Q: The target is DNA-binding protein DRP02_07405 from the Asgard group.

Target sequence: MIKMSEDPELETLRKKRAAELEAQAQAQAEAAAQKAEIDAQKAMILRQILTPQARDRLANIKIARPEFAESLENQLISLASRGNLRGQVTEEQLIEILKRLQLGKRESTIEFKRK

Starting minibinder sequence: SAVDMVVAGLRKEFLETVKELLKIVDDADFSIEDLEGDIEEFKRQYRYAEAEPSPVNEELLRALSKLIRRLEEILREKRS

This is the structural model for those sequences.
Amino acid sequence: MIKMSEDPELETLRKKRAAELEAQAQAQAEAAAQKAEIDAQKAMILRQILTPQARDRLANIKIARPEFAESLENQLISLASRGNLRGQVTEEQLIEILKRLQLGKRESTIEFKRK
Amino acid sequence: SAVDMVVAGLRKEFLETVKELLKIVDDADFSIEDLEGDIEEFKRQYRYAEAEPSPVNEELLRALSKLIRRLEEILREKRS
């Protein structure tokens, strides 16, 4: 007597979902690897254009205000790539940037939720 | 100076953010508390830009005025 097997349509759906999950996980891993390489490149550039004291200050800024710190890093890298830096950026200059932008204890990041 | 250039760049990033928010503000869902908090923060940013004249800040003042006005209209509609 032949045993009834599982529903072929259910087995096909199960295999399709498993393949979709694996593809999603691989895409996420590739994106994470690309981001890590970009971050490493930025860190190498920042090490050249910031004094040691400025790097320490930026690290503290990054802990408290990570989105602002990333924007600040990108602006500094952009300035250097255009040849507009004469010497390294100092801690005192980073502090002045913070004061002029009046970034106090709260960073305003507003996300609008779609209806 | 390097400081001046960085500050201008960061203000321009904020201006572009405000412009993007203006594109979606009418399609967004708000609570009254979120509207009140957002309006207060954008008004604070308006005062900062007003205190330091520049071409970027002039454009930022105009964009912030539009956004604040629209958010206040939405808030009034939810309270009525």

A: Every structure and effect discussed here is predicted, and none is measured.

Q: Does D4K disrupt the binder's association with the target?

A: Yes, predicted association is severely disrupted. D4, in the binder's first helix, forms a salt bridge with target R100, whereas the mutant cannot be placed reliably. Lysine probably turns that attraction into repulsion. The starting design remains the baseline.

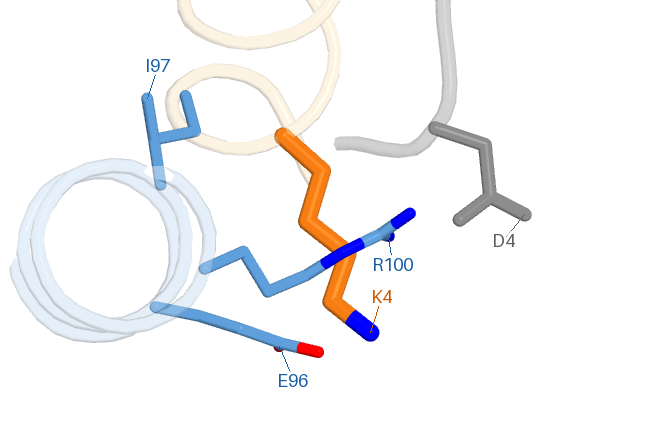
D4K overlaid on the baseline pose near target E96, I97 and R100, with the old side chain gray, the new one orange and target residues blue. Here and below, any dashes link polar atoms that lie close in one sampled model; the description keeps to bonds found in a majority of the models.

Q: Predict the consequence of D4Q/I24L for target engagement.

A: Probably weaker engagement. Neutral glutamine only grazes target R100, and leucine loses isoleucine's steady packing against target F112. Binder E13 and D29 also lose contacts with target Q75 and K115, respectively. Either replacement could be responsible.

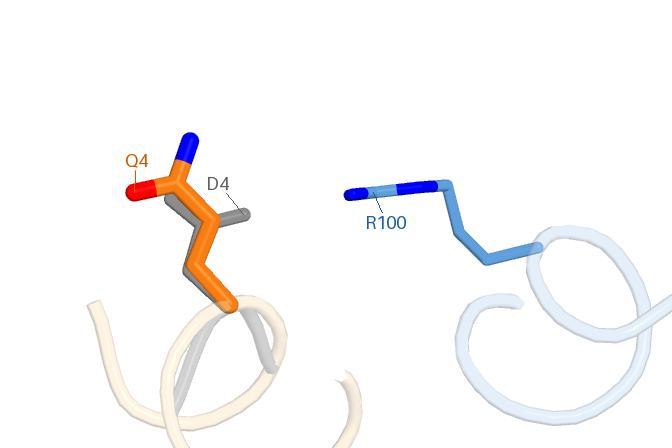
D4Q beside target R100.

Q: Does V3H/E13Y raise, lower or preserve binding?

A: It lowers predicted binding sharply. In the baseline, binder V3 rests against target Q93, E96 and I97, while E13 hydrogen-bonds to target S71 and Q75. Bulky rings may fit poorly against these target helices, but the mutant has no dependable pose to show it.

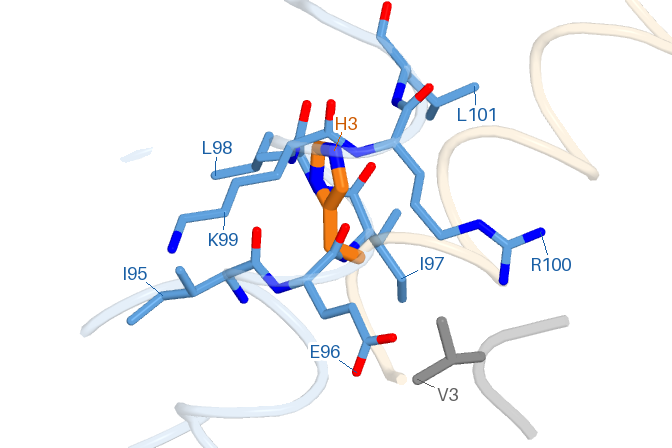
V3H overlaid on the baseline pose near target E96, I97 and R100.

Q: How does V3S affect the thermodynamic favourability of binding?

A: It is predicted to go down, and the binder's placement becomes uncertain. Small, polar serine presumably cannot supply the nonpolar surface that valine offers target I97 and its neighbours.

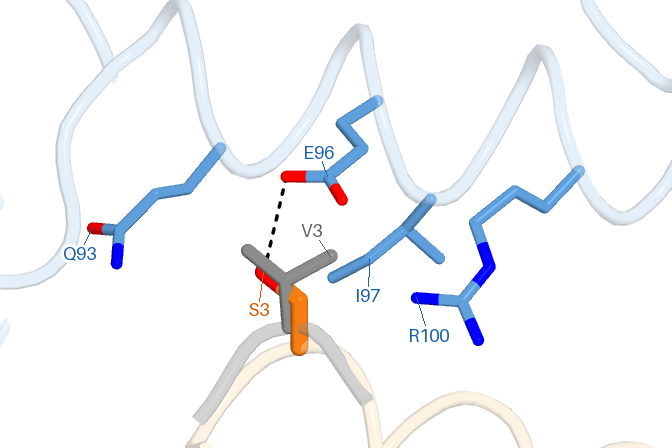
V3S with target Q93, E96, I97 and R100.

Q: Does Y48F disrupt association?

A: No, modelled association is essentially unaffected. Without its hydroxyl, this ring in the binder's second helix lies against target L103 instead of Q102, and binder D29 loses its packing with target K115. The hydroxyl seems dispensable, but the baseline keeps tyrosine.

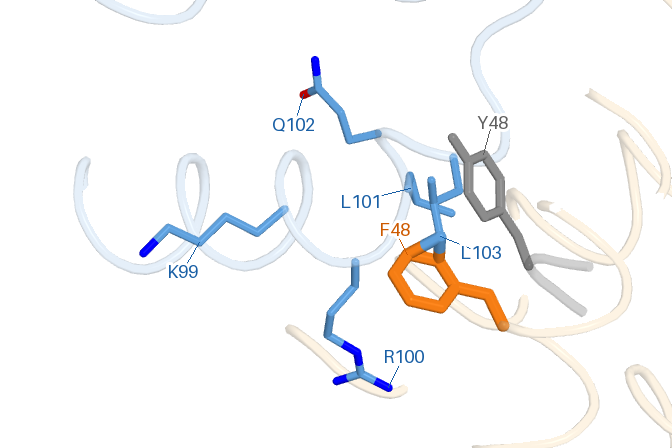
Y48F near target Q102 and L103.

Q: What would G9S/V25M do to target engagement?

A: Probably weaken it. Binder G9 only brushes target Q75, while V25 sits against target F112. Both replacements add bulk to the first helix and might crowd it, but the mutant's pose is too uncertain to say, and their effects cannot be separated.

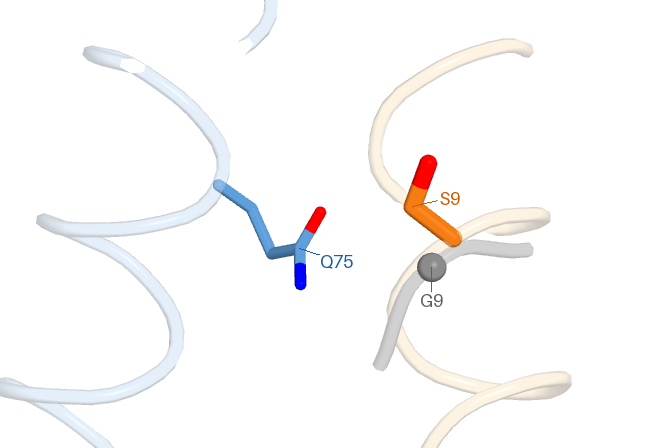
G9S beside target Q75.

Q: Indicate whether L10F raises, lowers or preserves binding.

A: It preserves predicted binding. Phenylalanine occupies leucine's site among target F68, S71, L72, Q75 and L101, so this largely hydrophobic patch seems to accept either. Binder E41 and L71 gain contacts with target I110 and F112, respectively, without evident benefit. The baseline stays unchanged.

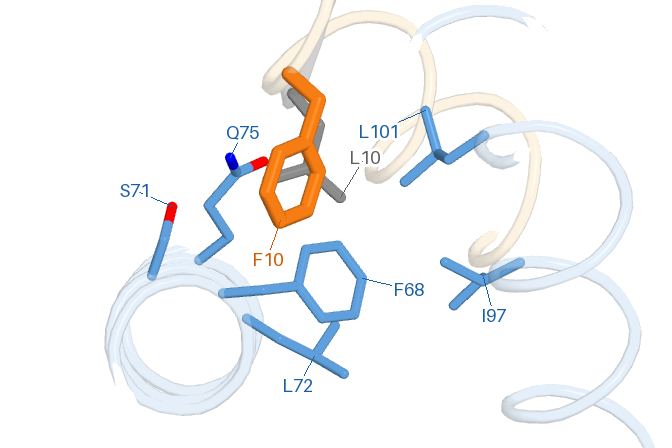
L10F among target F68, S71, L72, Q75, I97 and L101.

Q: How is the favourability of binding affected by D4W/Y48Q?

A: It falls steeply in the predictions, with no trustworthy pose. Tryptophan cannot reproduce the salt bridge to target R100, and glutamine removes the ring that lies against target Q102. The lost charge is a plausible cause, though not isolated here.

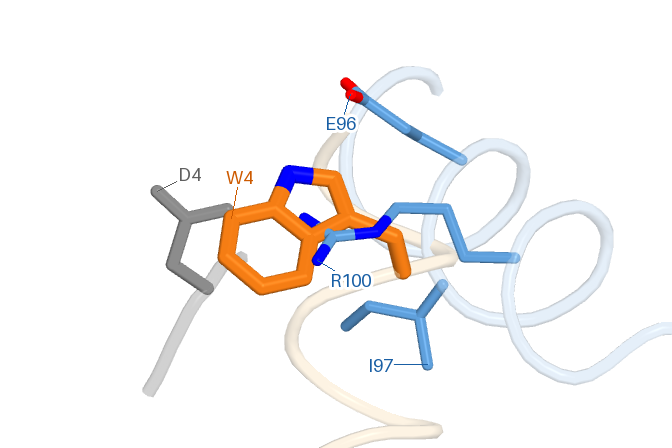
D4W overlaid on the baseline pose near target E96, I97 and R100.

Q: Does T17K disrupt association?

A: No, association is predicted to improve. T17, in the binder's first helix, has no consistent target partner, but lysine hydrogen-bonds to the backbone of target I110. Its length probably lets its amino group reach a loop carbonyl that threonine cannot. This mutant becomes the baseline.

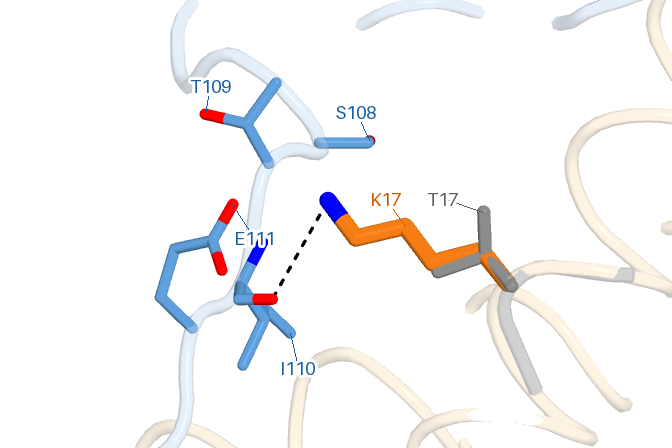
T17K beside target S108, T109, I110 and E111.

Q: Predict the consequence of D4Y/V7E for engagement.

A: Probably weaker engagement. Tyrosine leans on target R100 without a salt bridge. Glutamate at binder position 7 forms its own bridge to R100 and touches target L101, but loses valine's contact with target I97. Relocating the charge apparently fails to compensate, perhaps because it now sits beside a hydrophobic surface.

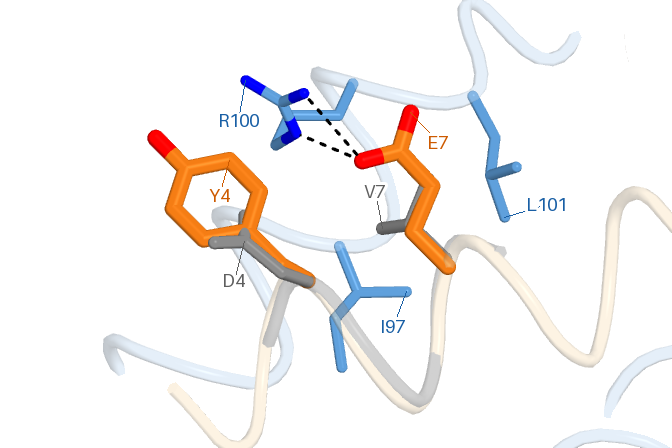
D4Y/V7E with target I97, R100 and L101.

Q: On this baseline, does D4K raise, lower or preserve binding?

A: It lowers expected binding. The salt bridge gives way to a glancing contact with target R100, again suggesting that this arginine needs an acidic partner.

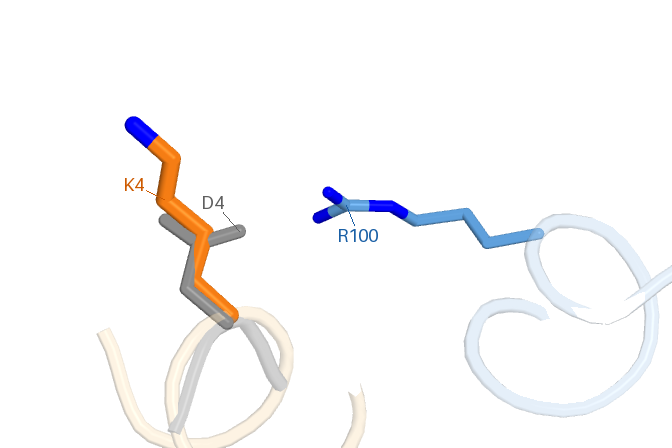
D4K beside target R100.

Q: How does D38N affect the favourability of binding?

A: It stays about the same in the predictions. D38, in the binder's second helix, only skims target R106, I110 and F112, and asparagine skims the latter two. The charge seems to matter little at such a marginal contact. The replacement is not kept.

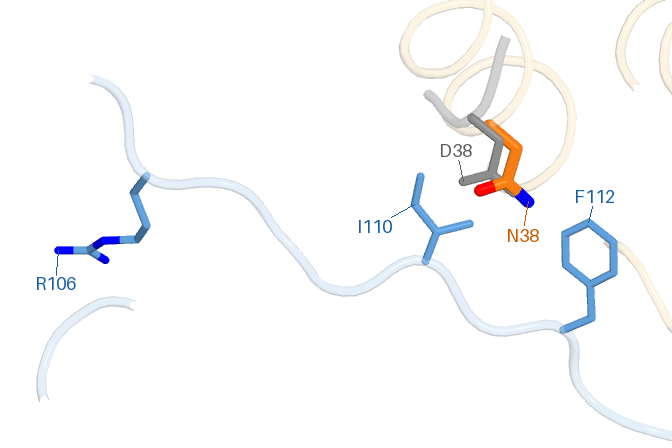
D38N near target R106, I110 and F112.

Q: Does I74K disrupt association?

A: Yes, computed association weakens. Neither side chain at this position in the binder's third helix steadily touches the target, yet binder L21, I24 and A28 all lose their packing against target F112. Lysine may disturb the helix packing that holds them in place.

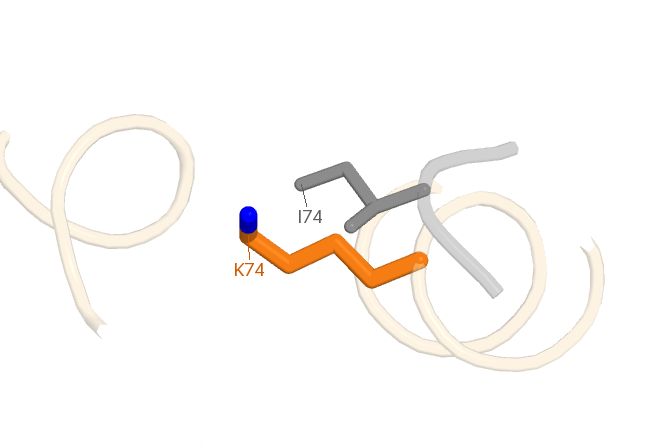
I74K, with no target residue close enough to draw.

Q: What consequence would D4L/E52R have for engagement?

A: Probably far weaker engagement. Binder D4 and the loop residue E52 both form salt bridges with target R100. The mutant removes both acids and adds a positive charge, which may explain why no reliable pose emerges.

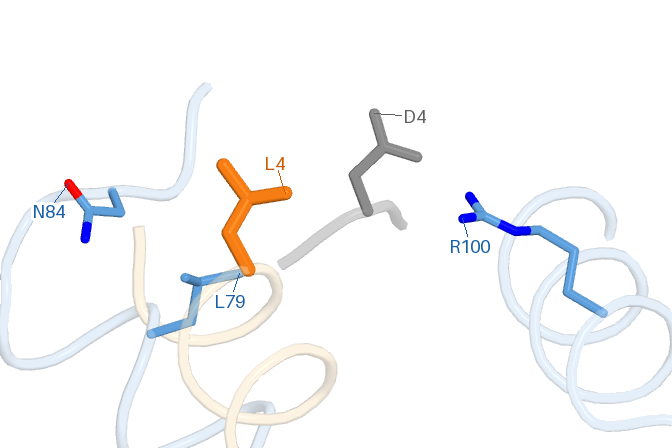
D4L overlaid on the baseline pose with target L79, N84 and R100.

Q: Indicate whether V3I/Y48F raises, lowers or preserves binding.

A: It lowers predicted binding. Isoleucine still meets target Q93, E96 and I97, phenylalanine still meets target Q102, and binder D26 gains a backbone hydrogen bond to target K115. These contacts do not explain the decline. Y48F alone is neutral on the earlier baseline, which tentatively points to isoleucine's extra bulk.

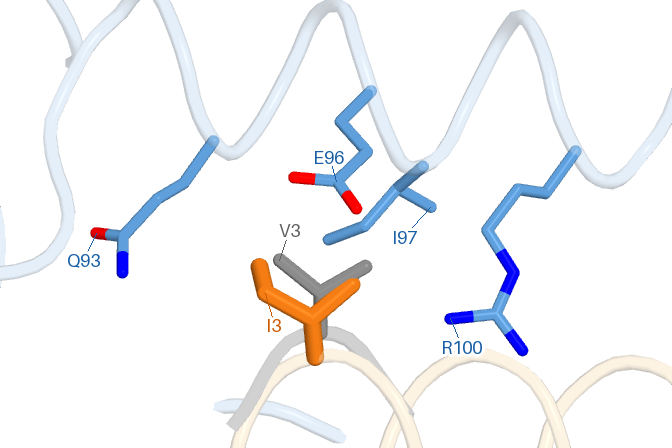
V3I with target Q93, E96, I97 and R100.

Q: How is the thermodynamic favourability of binding affected by G37K/Y48V?

A: It is predicted to go up, and this mutant becomes the baseline. Binder G37 lightly touches target R106, whereas lysine has no steady partner. Valine keeps tyrosine's contact with target Q102. The contacts offer no clear explanation. Lysine may stabilise the second helix better than flexible glycine, but neither replacement can be credited alone.

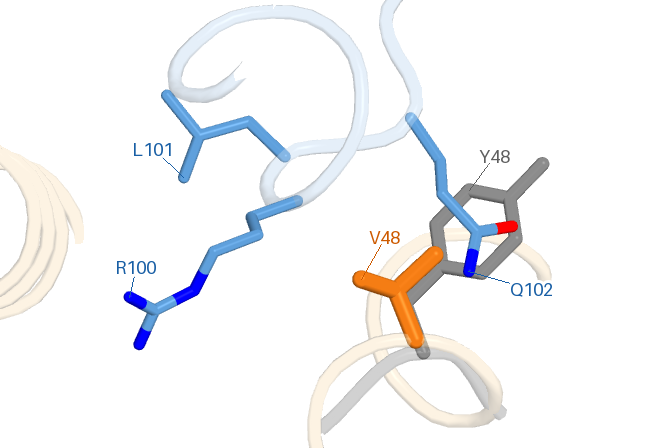
Y48V near target R100, L101 and Q102.

Q: Which design is best overall?

A: The one carrying T17K/G37K/Y48V, which is predicted to bind far better than the starting design.

Its sequence: SAVDMVVAGLRKEFLEKVKELLKIVDDADFSIEDLEKDIEEFKRQYRVAEAEPSPVNEELLRALSKLIRRLEEILREKRS

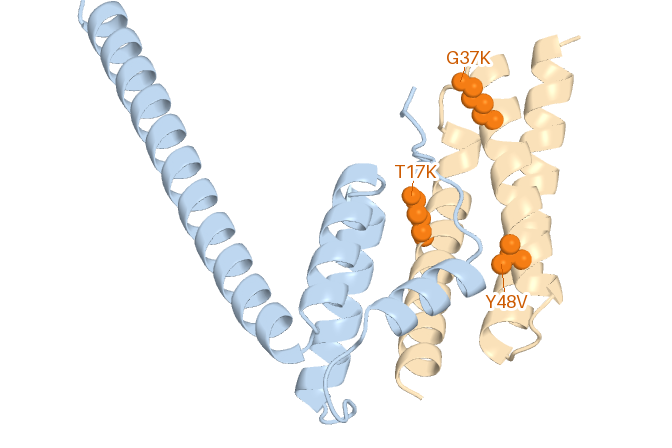
The whole final complex, with the target pale blue, the binder pale orange and the T17K/G37K/Y48V side chains as orange spheres.

Q: What does this target want from a binder?

A: The predictions favour acidic residues at binder positions 4 and 52, paired with target R100. Along the target's helices, they favour nonpolar packing from binder V3, M5, V6, V7 and L10, with a hydrogen bond from E13. Valine fares best of the residues tried at position 3, while position 10 accepts leucine or phenylalanine.

Along the target's tail, they favour a lysine at binder position 17 that reaches the backbone of target I110, and a hydrophobic cradle for target F112 built from binder L21, I24, V25, A28, F30, L67 and L71. Binder D27 and D29 add backbone hydrogen bonds, and K37 and V48 are favoured as a pair.

They argue against removing the acid at binder position 4, making position 3 polar, or putting lysine at position 74, which seems to support the interface from behind.